# Reading a nanobody interface with a peptidyl-prolyl isomerase

The target is a peptidyl-prolyl cis-trans isomerase from Pseudomonadota: MKNWICVAATSLLALGSAHAAAETTASGLVYEAITVGTGDQPTPTDTVRVHYRGWLPETGKEFDSSIARGQPAEFPLNRVIPCWTEGVQKMKVGGKAKLVCPPSIAYGSRGAGGAIPPNATLHFEVELLGVKGK

The starting nanobody, numbered sequentially rather than by an antibody scheme: QVQLQESGGGLVQAGGSLRLSCTTSGFTGNFKVMSWFRQAPGEEREFVGRIYGVDGSTRYADSVKGRFTISRDNAKNTFYLQMNSLKTEDTAVYYCAALVGPEPDEYWGQGTQVTVSS

Predicted structure:
């Protein structure tokens, strides 16, 4: 559901979409806000509290989820894969976003413990619930 | 911080059994995968088995399938490797390793020696 609005540079939003157009950053991250948050925006040294799920787009297989475990997770943003360090900083508390992580900003050619194959592009949905200490 | 400590290694006769433990601390319940590896002297580290955090499913190397079983005790923050029908070729240092959420690198334990005598 990519939107022509960014190319057209128009002031109107497409009637068929309630969320912002996907953005590809210089790192190759594809960031798409699903819900734009109104709270605090994290910095790289913040610990964030999230609900998230991650899956392999080719198979749809979920490799990780805080939702399946029923508890939010906390991660220091300076200790996660670069895709998350960059992508979650684009969010504000209360927001939900989709991240597409090419292997260069995820687990690369090594993959990860048999859960992530070599050279895998990963998809995440992240809900930013809070920034610790704020 | 996540820390892993293996225990339960020792000397056992061929055909016997051992249960290894991997006790975790600082583990916030967000592991993606926990794996067991082993390394015999002069050999490369070998995958033994793993358990996936998302659904609790397991996978084993062919050399141990049917003899080894991984399980988890959430109340004790401990993973187990039950090793049955042990063979002399199972002699190695056994390591546990864990990958947590979207973190890039595995955490590793210090290892525990298993020696299987004929």
């Amino acid at each position: 559901m990519k939107n022509w609005i960014c190319v057209a540079a128009t002031s109107l939003l497409a009637l068929g979409s309630a969320h912002a157009a996907a953005e590809t950053t210089a790192s190759g991250l594809v960031y798409e806000a699903i819900t734009v948050g109104t709270g605090d925006q994290p910095t790289p040294t913040d610990t964030v509290r999230v609900h998230y799920r991650g899956w392999l787009p080719e198979t749809g297989k979920e490799f990780d989820s805080s939702i399946a475990r029923g508890q939010p997770a906390e991660f220091p943003l300076n200790r996660v894969i670069p895709c998350w360090t960059e992508g979650v900083q684009k969010m504000k508390v209360g927001g939900k976003a989709k991240l597409v992580c090419p292997p260069s900003i995820a687990y690369g050619s090594r993959g990860a413990g048999g859960a992530i194959p070599p050279n895998a592009t990963l998809h995440f949905e992240v809900e930013l619930l809070g920034v610790k200490g704020k | 911080q996540v820390q892993l400590q293996e225990s339960g290694g020792g000397l056992v006769q061929a055909g016997g059994s051992l249960r290894l433990s991997c006790t975790t601390s600082g583990f916030t319940g967000n592991f993606k995968v926990m794996s067991w590896f082993r390394q015999a002297p002069g050999e490369e580290r070998e995958f033994v088995g793993r358990i996936y955090g998302v659904d609790g499913s397991t996978r084993y190397a062919d050399s141990v399938k049917g003899r080894f079983t991984i399980s988890r005790d959430n109340a004790k923050n401990t993973f187990y490797l039950q090793m049955n029908s042990l063979k002399t070729e199972d002699t190695a240092v056994y390591y546990c390793a864990a990958l947590v959420g979207p973190e890039p690198d595995e955490y590793w334990g210090q290892g525990t020696q298993v020696t299987v005598s004929s």

Every structure and outcome described here is computed, and none has been measured.

## The CDR2 flank and the CDR3 tip

What happens when the binder's CDR2 takes the mutation V54->Y? The variant is a poorer predicted binder than the start, which remains the baseline. Valine rests against target E62, F63 and D64, while tyrosine keeps E62 and F63 but trades D64 for A68. A compact side chain probably fits this stretch more snugly than a long aromatic one.

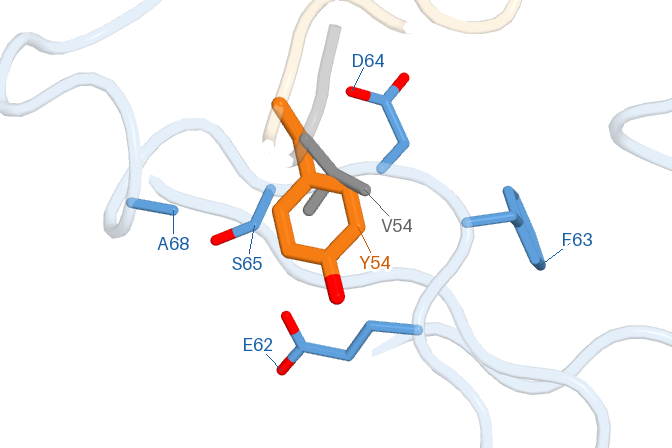
V54->Y, with the old side chain in gray, the new one in orange, and target E62, F63, D64, S65 and A68 in blue. In every panel, a dashed line is a polar contact in that particular model; the text goes by what most predictions agree on, which may be fewer bonds.

How does G101->K + E103->M fare in CDR3? It is far inferior by the score. Both original residues hydrogen-bond to target Y107 through their backbones, and the variant cannot be placed reliably on the target. Lysine may need room that glycine does not, but the effects of the two mutations cannot be separated.

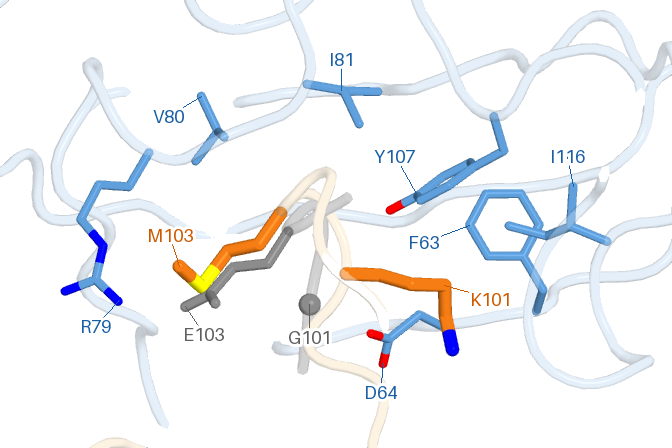
G101->K + E103->M near target F63, V80, I81 and Y107.

What about removing a charge from CDR2 with D55->Q? Predicted binding is poorer. The aspartate has no steady partner in the baseline, and glutamine only grazes target E62. Meanwhile, binder V54 loses its contact with target F63, so the cost may come indirectly, through a shift in the loop.

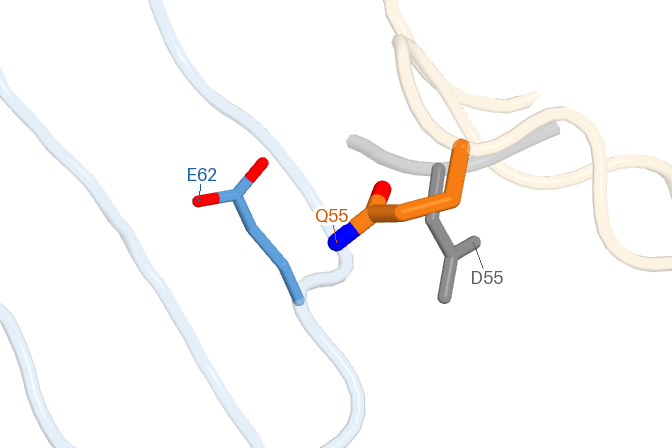
D55->Q beside target E62, with the old binder overlaid on the new pose.

And if CDR2 and CDR3 change together, as R50->Q + P102->W? This gives a far poorer predicted binder, with no dependable bound structure. In the baseline, binder R50 hydrogen-bonds to the backbone of target G113. Binder P102 nestles among target F75, V80 and W84 and forms a backbone-to-backbone hydrogen bond with I81. Tryptophan could be too large for that hydrophobic pocket, although losing the arginine may also matter.

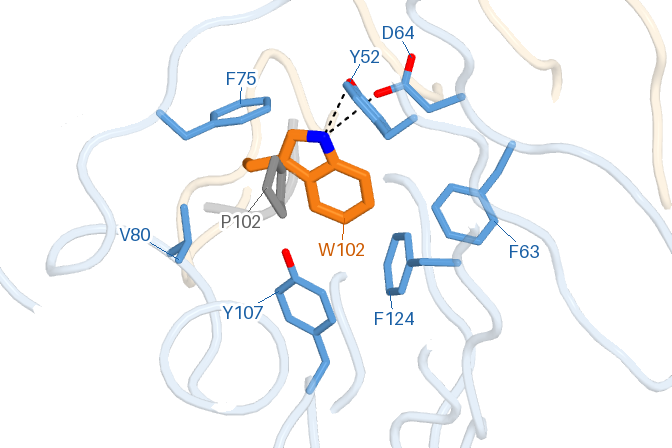
P102->W among target Y52, F63, F75, V80 and Y107.

## CDR1 and its surroundings

Does lengthening a CDR1 amide with N30->Q make a difference? By the score, the variant is about level with the baseline, and it is not kept. Asparagine hydrogen-bonds to target R69 and touches A73 and F75, whereas glutamine simply leans on R69. Binder G29 also loses its backbone bond to R69, but binder P104 gains one to target R110, which may compensate.

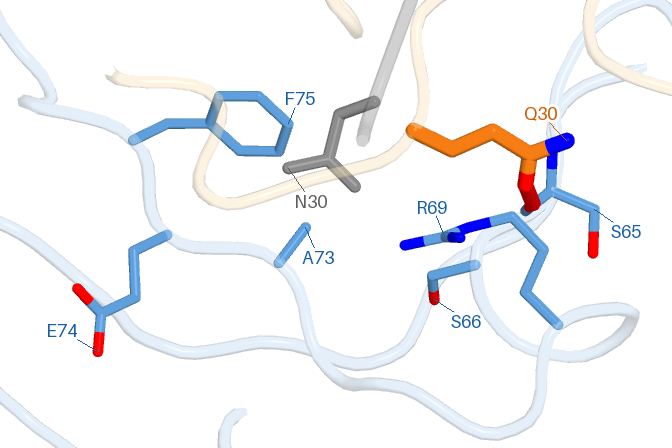
N30->Q beside target R69, A73, E74 and F75.

How does an acid of similar length, N30->E, compare with the baseline? It is inferior by the score. Like glutamine, glutamate lies against target R69 without the asparagine's other contacts, and binder G29 loses its bond to R69. This time binder V54 also parts from target F63, and no new bond appears. Placing an acid beside an arginine does not guarantee a salt bridge.

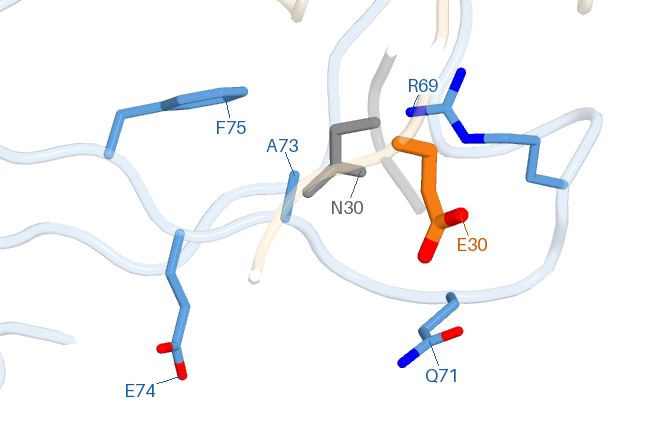
N30->E beside target R69, Q71, A73 and F75.

What follows from K32->Q, which makes a charged CDR1 position neutral? The variant is a better predicted binder and becomes the baseline. Lysine touches target F63, D64 and A115 and forms a salt bridge with D64. Glutamine stays against F63 and D64 without the bridge, and binder P104 gains a backbone hydrogen bond to target R110. One plausible reading is that stripping water from a charge beside F63 costs more than the salt bridge repays.

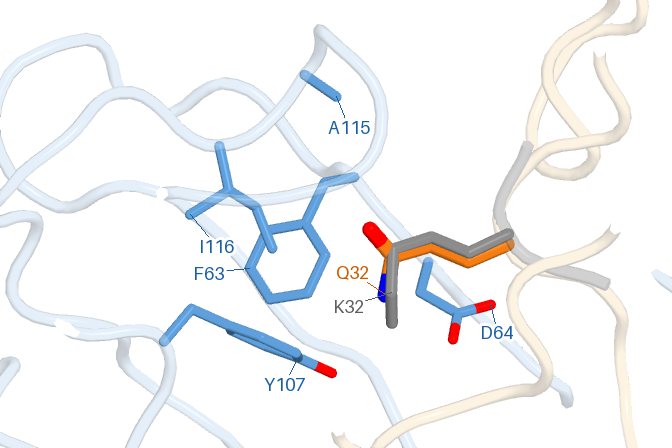
K32->Q near target F63, D64 and A115.

With Q32 in place, what does G29->N + E106->L do? The pair is superior by the score, and both mutations carry forward. In CDR1, glycine only skims target A73, E74 and F75, while asparagine settles against A73 and F75 and hydrogen-bonds to the backbone of E74. In CDR3, leucine makes fuller contact with target G113 than glutamate does.

Nearby, binder S35 gains a hydrogen bond to the G113 backbone as binder R50 loses one. Binder F37 also reaches G113, and binder V33 shifts from G113 to target A115. Either mutation, or both, could account for the gain.

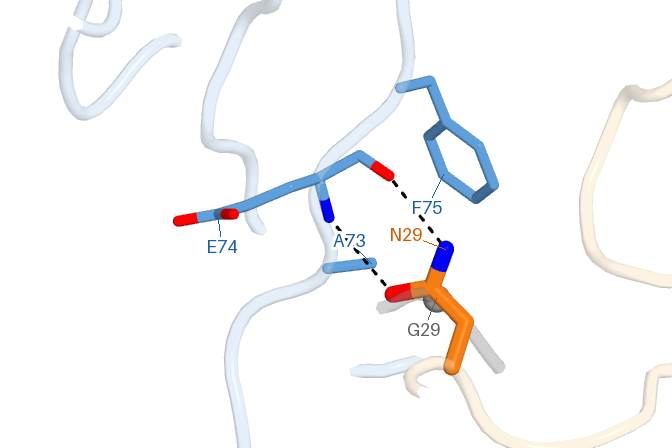
G29->N alongside target A73, E74 and F75.

What is the effect of T28->G, one position earlier in CDR1? It makes a poorer predicted binder, although neither residue has a steady contact with the target. The neighboring binder N29 loses its hold on target A73, E74 and F75 and instead bonds through its backbone to R69, while binder N30 gains a bond to R69 and contact with A73. The added flexibility of glycine may let the loop slip out of its more favorable arrangement.

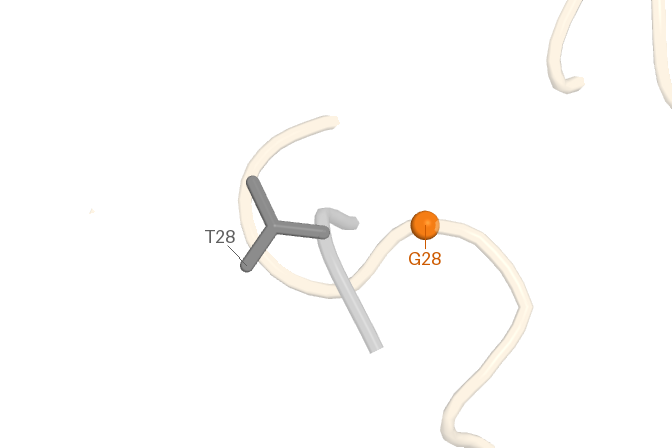
T28->G, with no target residue near enough to be drawn.

Suppose CDR1 takes two opposite charges, N30->D + Q32->R: what then? The result is far inferior by the score. Aspartate adds a salt bridge to the existing contact with target R69, and arginine touches target F63 and D64 as glutamine does. Elsewhere, binder S35 loses its bond to target G113 and binder Y52 loses its hold on target A115, though binder R50 gains a bond to target G114. Neither mutation is isolated here, but the outcome agrees with the earlier preference for neutral amides at both positions.

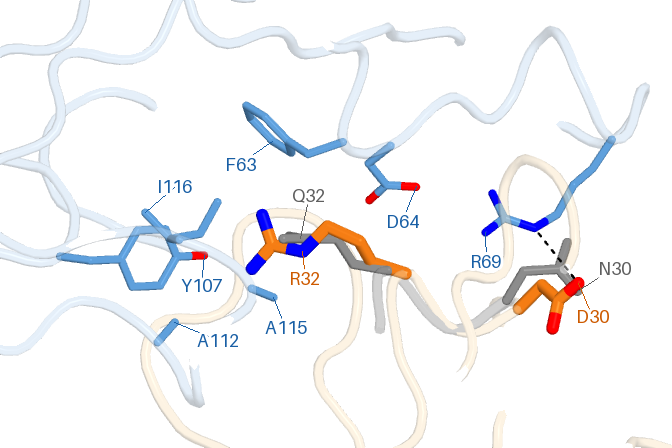
N30->D + Q32->R near target F63, D64, R69 and A115.

## The target's glycine-rich loop and hydrophobic pocket

How does the binder respond to Y52->L in CDR2? It becomes a better predicted binder, and L52 joins the baseline. Tyrosine touches target K61, F63 and A115 and hydrogen-bonds to the A115 backbone, while leucine keeps only the nonpolar contact with A115. Binder F37, G53 and S57 also lose contacts, but binder R50 now meets target G114 and bonds to its backbone. The smaller residue may let this target loop seat more comfortably, though the contacts alone do not explain the gain.

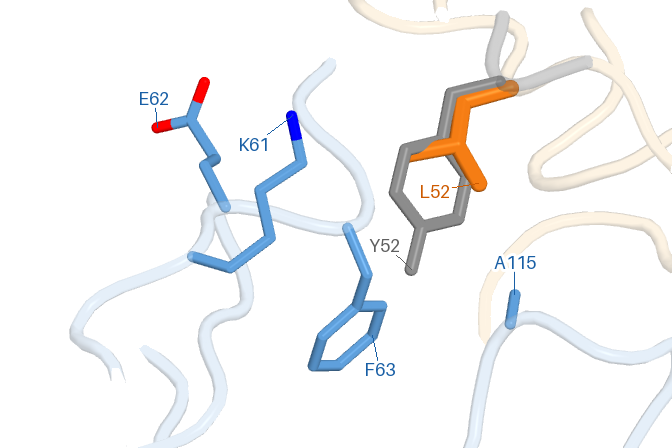
Binder Y52->L beside target K61, E62, F63 and A115.

Where does R50->D + P102->G land? It is a far poorer predicted binder than the baseline. In CDR2, aspartate bonds to the backbone of target A115 in place of G114. In CDR3, glycine keeps the backbone bond to target I81 but gives up proline's contacts with F75, V80 and W84.

Binder N29 also lifts away from target A73 and F75, and binder G101 loses its bond to target Y107. New contacts with target A115 and R110 apparently do not make up for this. An emptied pocket, a looser CDR3 and the charge reversal are all possible causes.

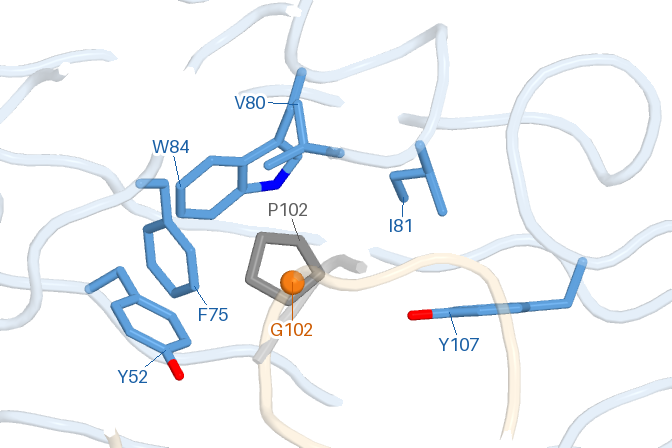
P102->G among target F75, V80, I81 and W84.

Does an extra carbon in CDR3, V100->L, matter? Predicted binding is essentially unchanged, so valine stays. Either side chain only brushes target F75, which suggests that this position adds little direct contact. Binder G101 loses its bond to target Y107 with no evident penalty.

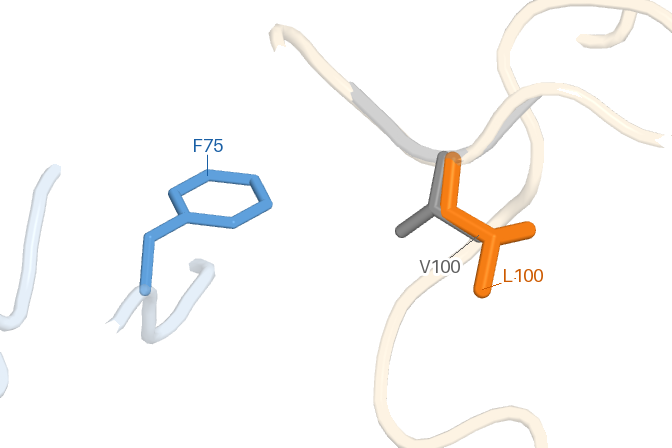
V100->L next to target F75.

What comes of L52->M + G101->W, spanning CDR2 and CDR3? By the score, this variant is far inferior. Methionine keeps target A115 and adds F63. Where glycine offers a backbone bond to target Y107, tryptophan bonds through its backbone to target Y52 and presses against Y52, F63, Y107, I116, L122 and F124.

However, binder R50 loses its bond to target G114, and binder V54 leaves target E62 and D64. The large ring may enter the pocket at the expense of the fit around it, although methionine could share the responsibility.

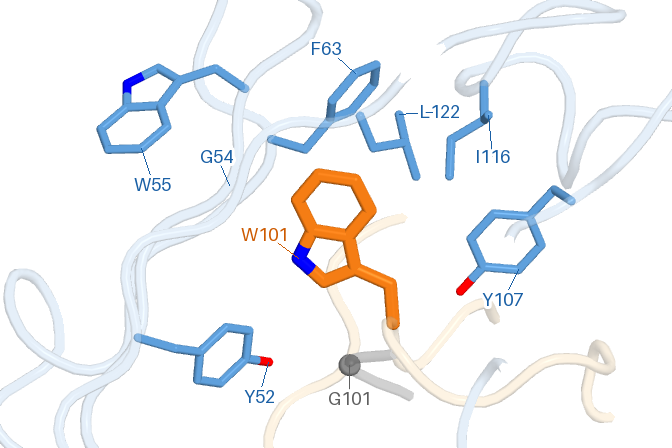
G101->W among target Y52, F63, Y107, I116 and L122.

How about a lone aromatic substitution in CDR3, L99->Y? It yields a far poorer predicted binder. Leucine rests on target Y107, and tyrosine extends that contact to F63, D64, A112 and I116. Binder Q32 then loses target F63 and picks up R69, and binder V54 loses target E62. Tyrosine seems to crowd a surface that the other loops already cover, and a new salt bridge from binder D105 to target R110 does not rescue it.

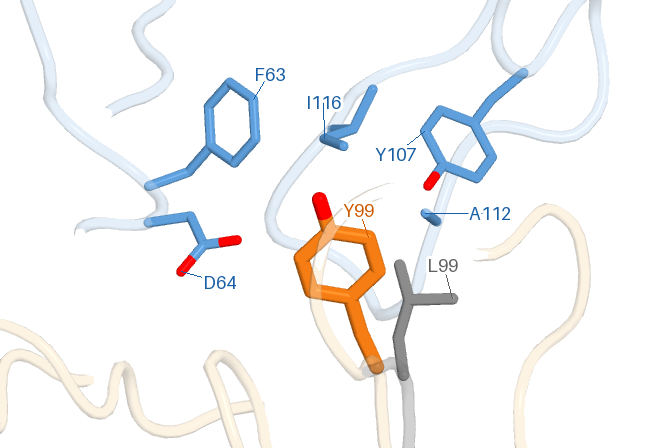
L99->Y near target F63, D64, Y107, A112 and I116.

What if CDR2 swaps a charge for a ring, with R50->Y? The variant is neither clearly superior nor inferior by the score, and arginine is retained. Both R50 and binder R59 hydrogen-bond to the backbone of target G114 in the baseline, and those bonds disappear. In exchange, tyrosine lies against target G114 and A115, and binder F37 regains target G113. Surface contact appears able to stand in for hydrogen bonding here.

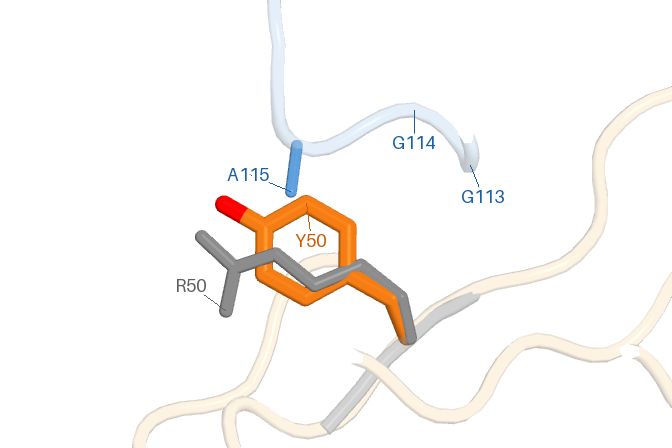
R50->Y beside target G113, G114 and A115.

And what does P102->A do at the CDR3 tip? Predicted binding stays about the same, and proline remains. Alanine preserves the backbone bond to target I81 and the contact with W84. It no longer reaches F75 or V80, but binder E103 moves against F75. The proline ring therefore seems dispensable when a small nonpolar side chain takes its place.

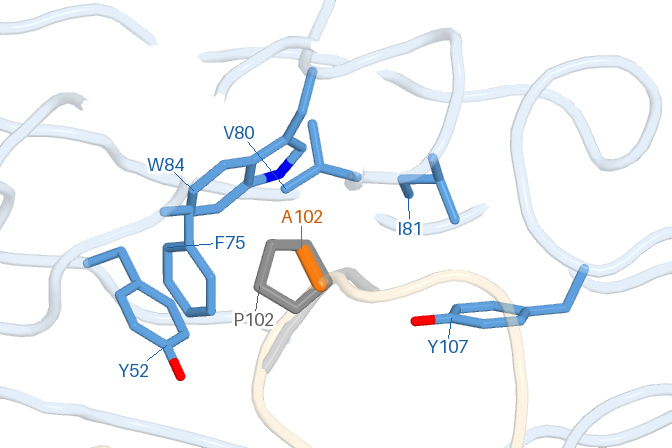
P102->A among target F75, V80, I81 and W84.

## The interface as a whole

The best design of the series carries G29->N + K32->Q + Y52->L + E106->L and is a far better predicted binder than the start, with a confidently modelled interface: QVQLQESGGGLVQAGGSLRLSCTTSGFTNNFQVMSWFRQAPGEEREFVGRILGVDGSTRYADSVKGRFTISRDNAKNTFYLQMNSLKTEDTAVYYCAALVGPEPDLYWGQGTQVTVSS

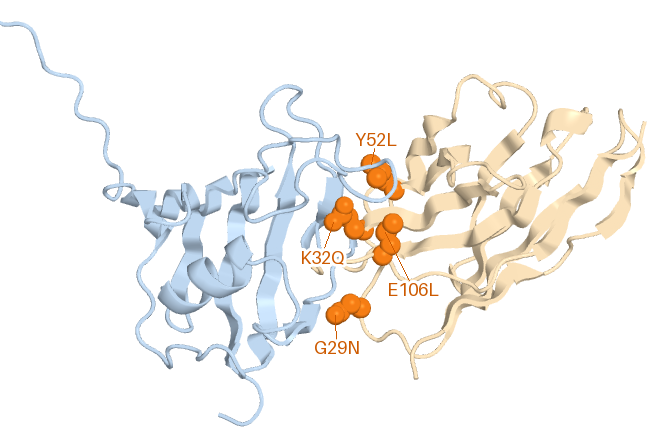
The final complex, with the target in pale blue, the binder in pale orange, and the side chains that differ from the start as orange spheres.

Against this target, the predictions favor a compact CDR3. Binder L99 and the backbones of G101 and E103 meet target Y107, while proline or alanine at 102 sits by target W84 and bonds to the I81 backbone. In CDR1 they favor neutral amides: N29 along target A73 to F75, asparagine or glutamine at 30 beside target R69, and Q32 against target F63 and D64, a surface it shares with the small V54 of CDR2.

At the target's G113 to A115 loop, the predictions favor leucine at binder position 52 and accept arginine or tyrosine at 50. Binder L106 also lies there, though its benefit is seen only together with N29.

The predictions argue against tyrosine at binder positions 54 and 99, an acid at 30, a positive charge at 32, glycine at 28 and glutamine in place of D55. Large residues at 101, and tryptophan or glycine at 102, also look risky, on the evidence of paired mutations only. Extra contacts at one position are a poor guide, so check what the neighboring loops give up to make room for them.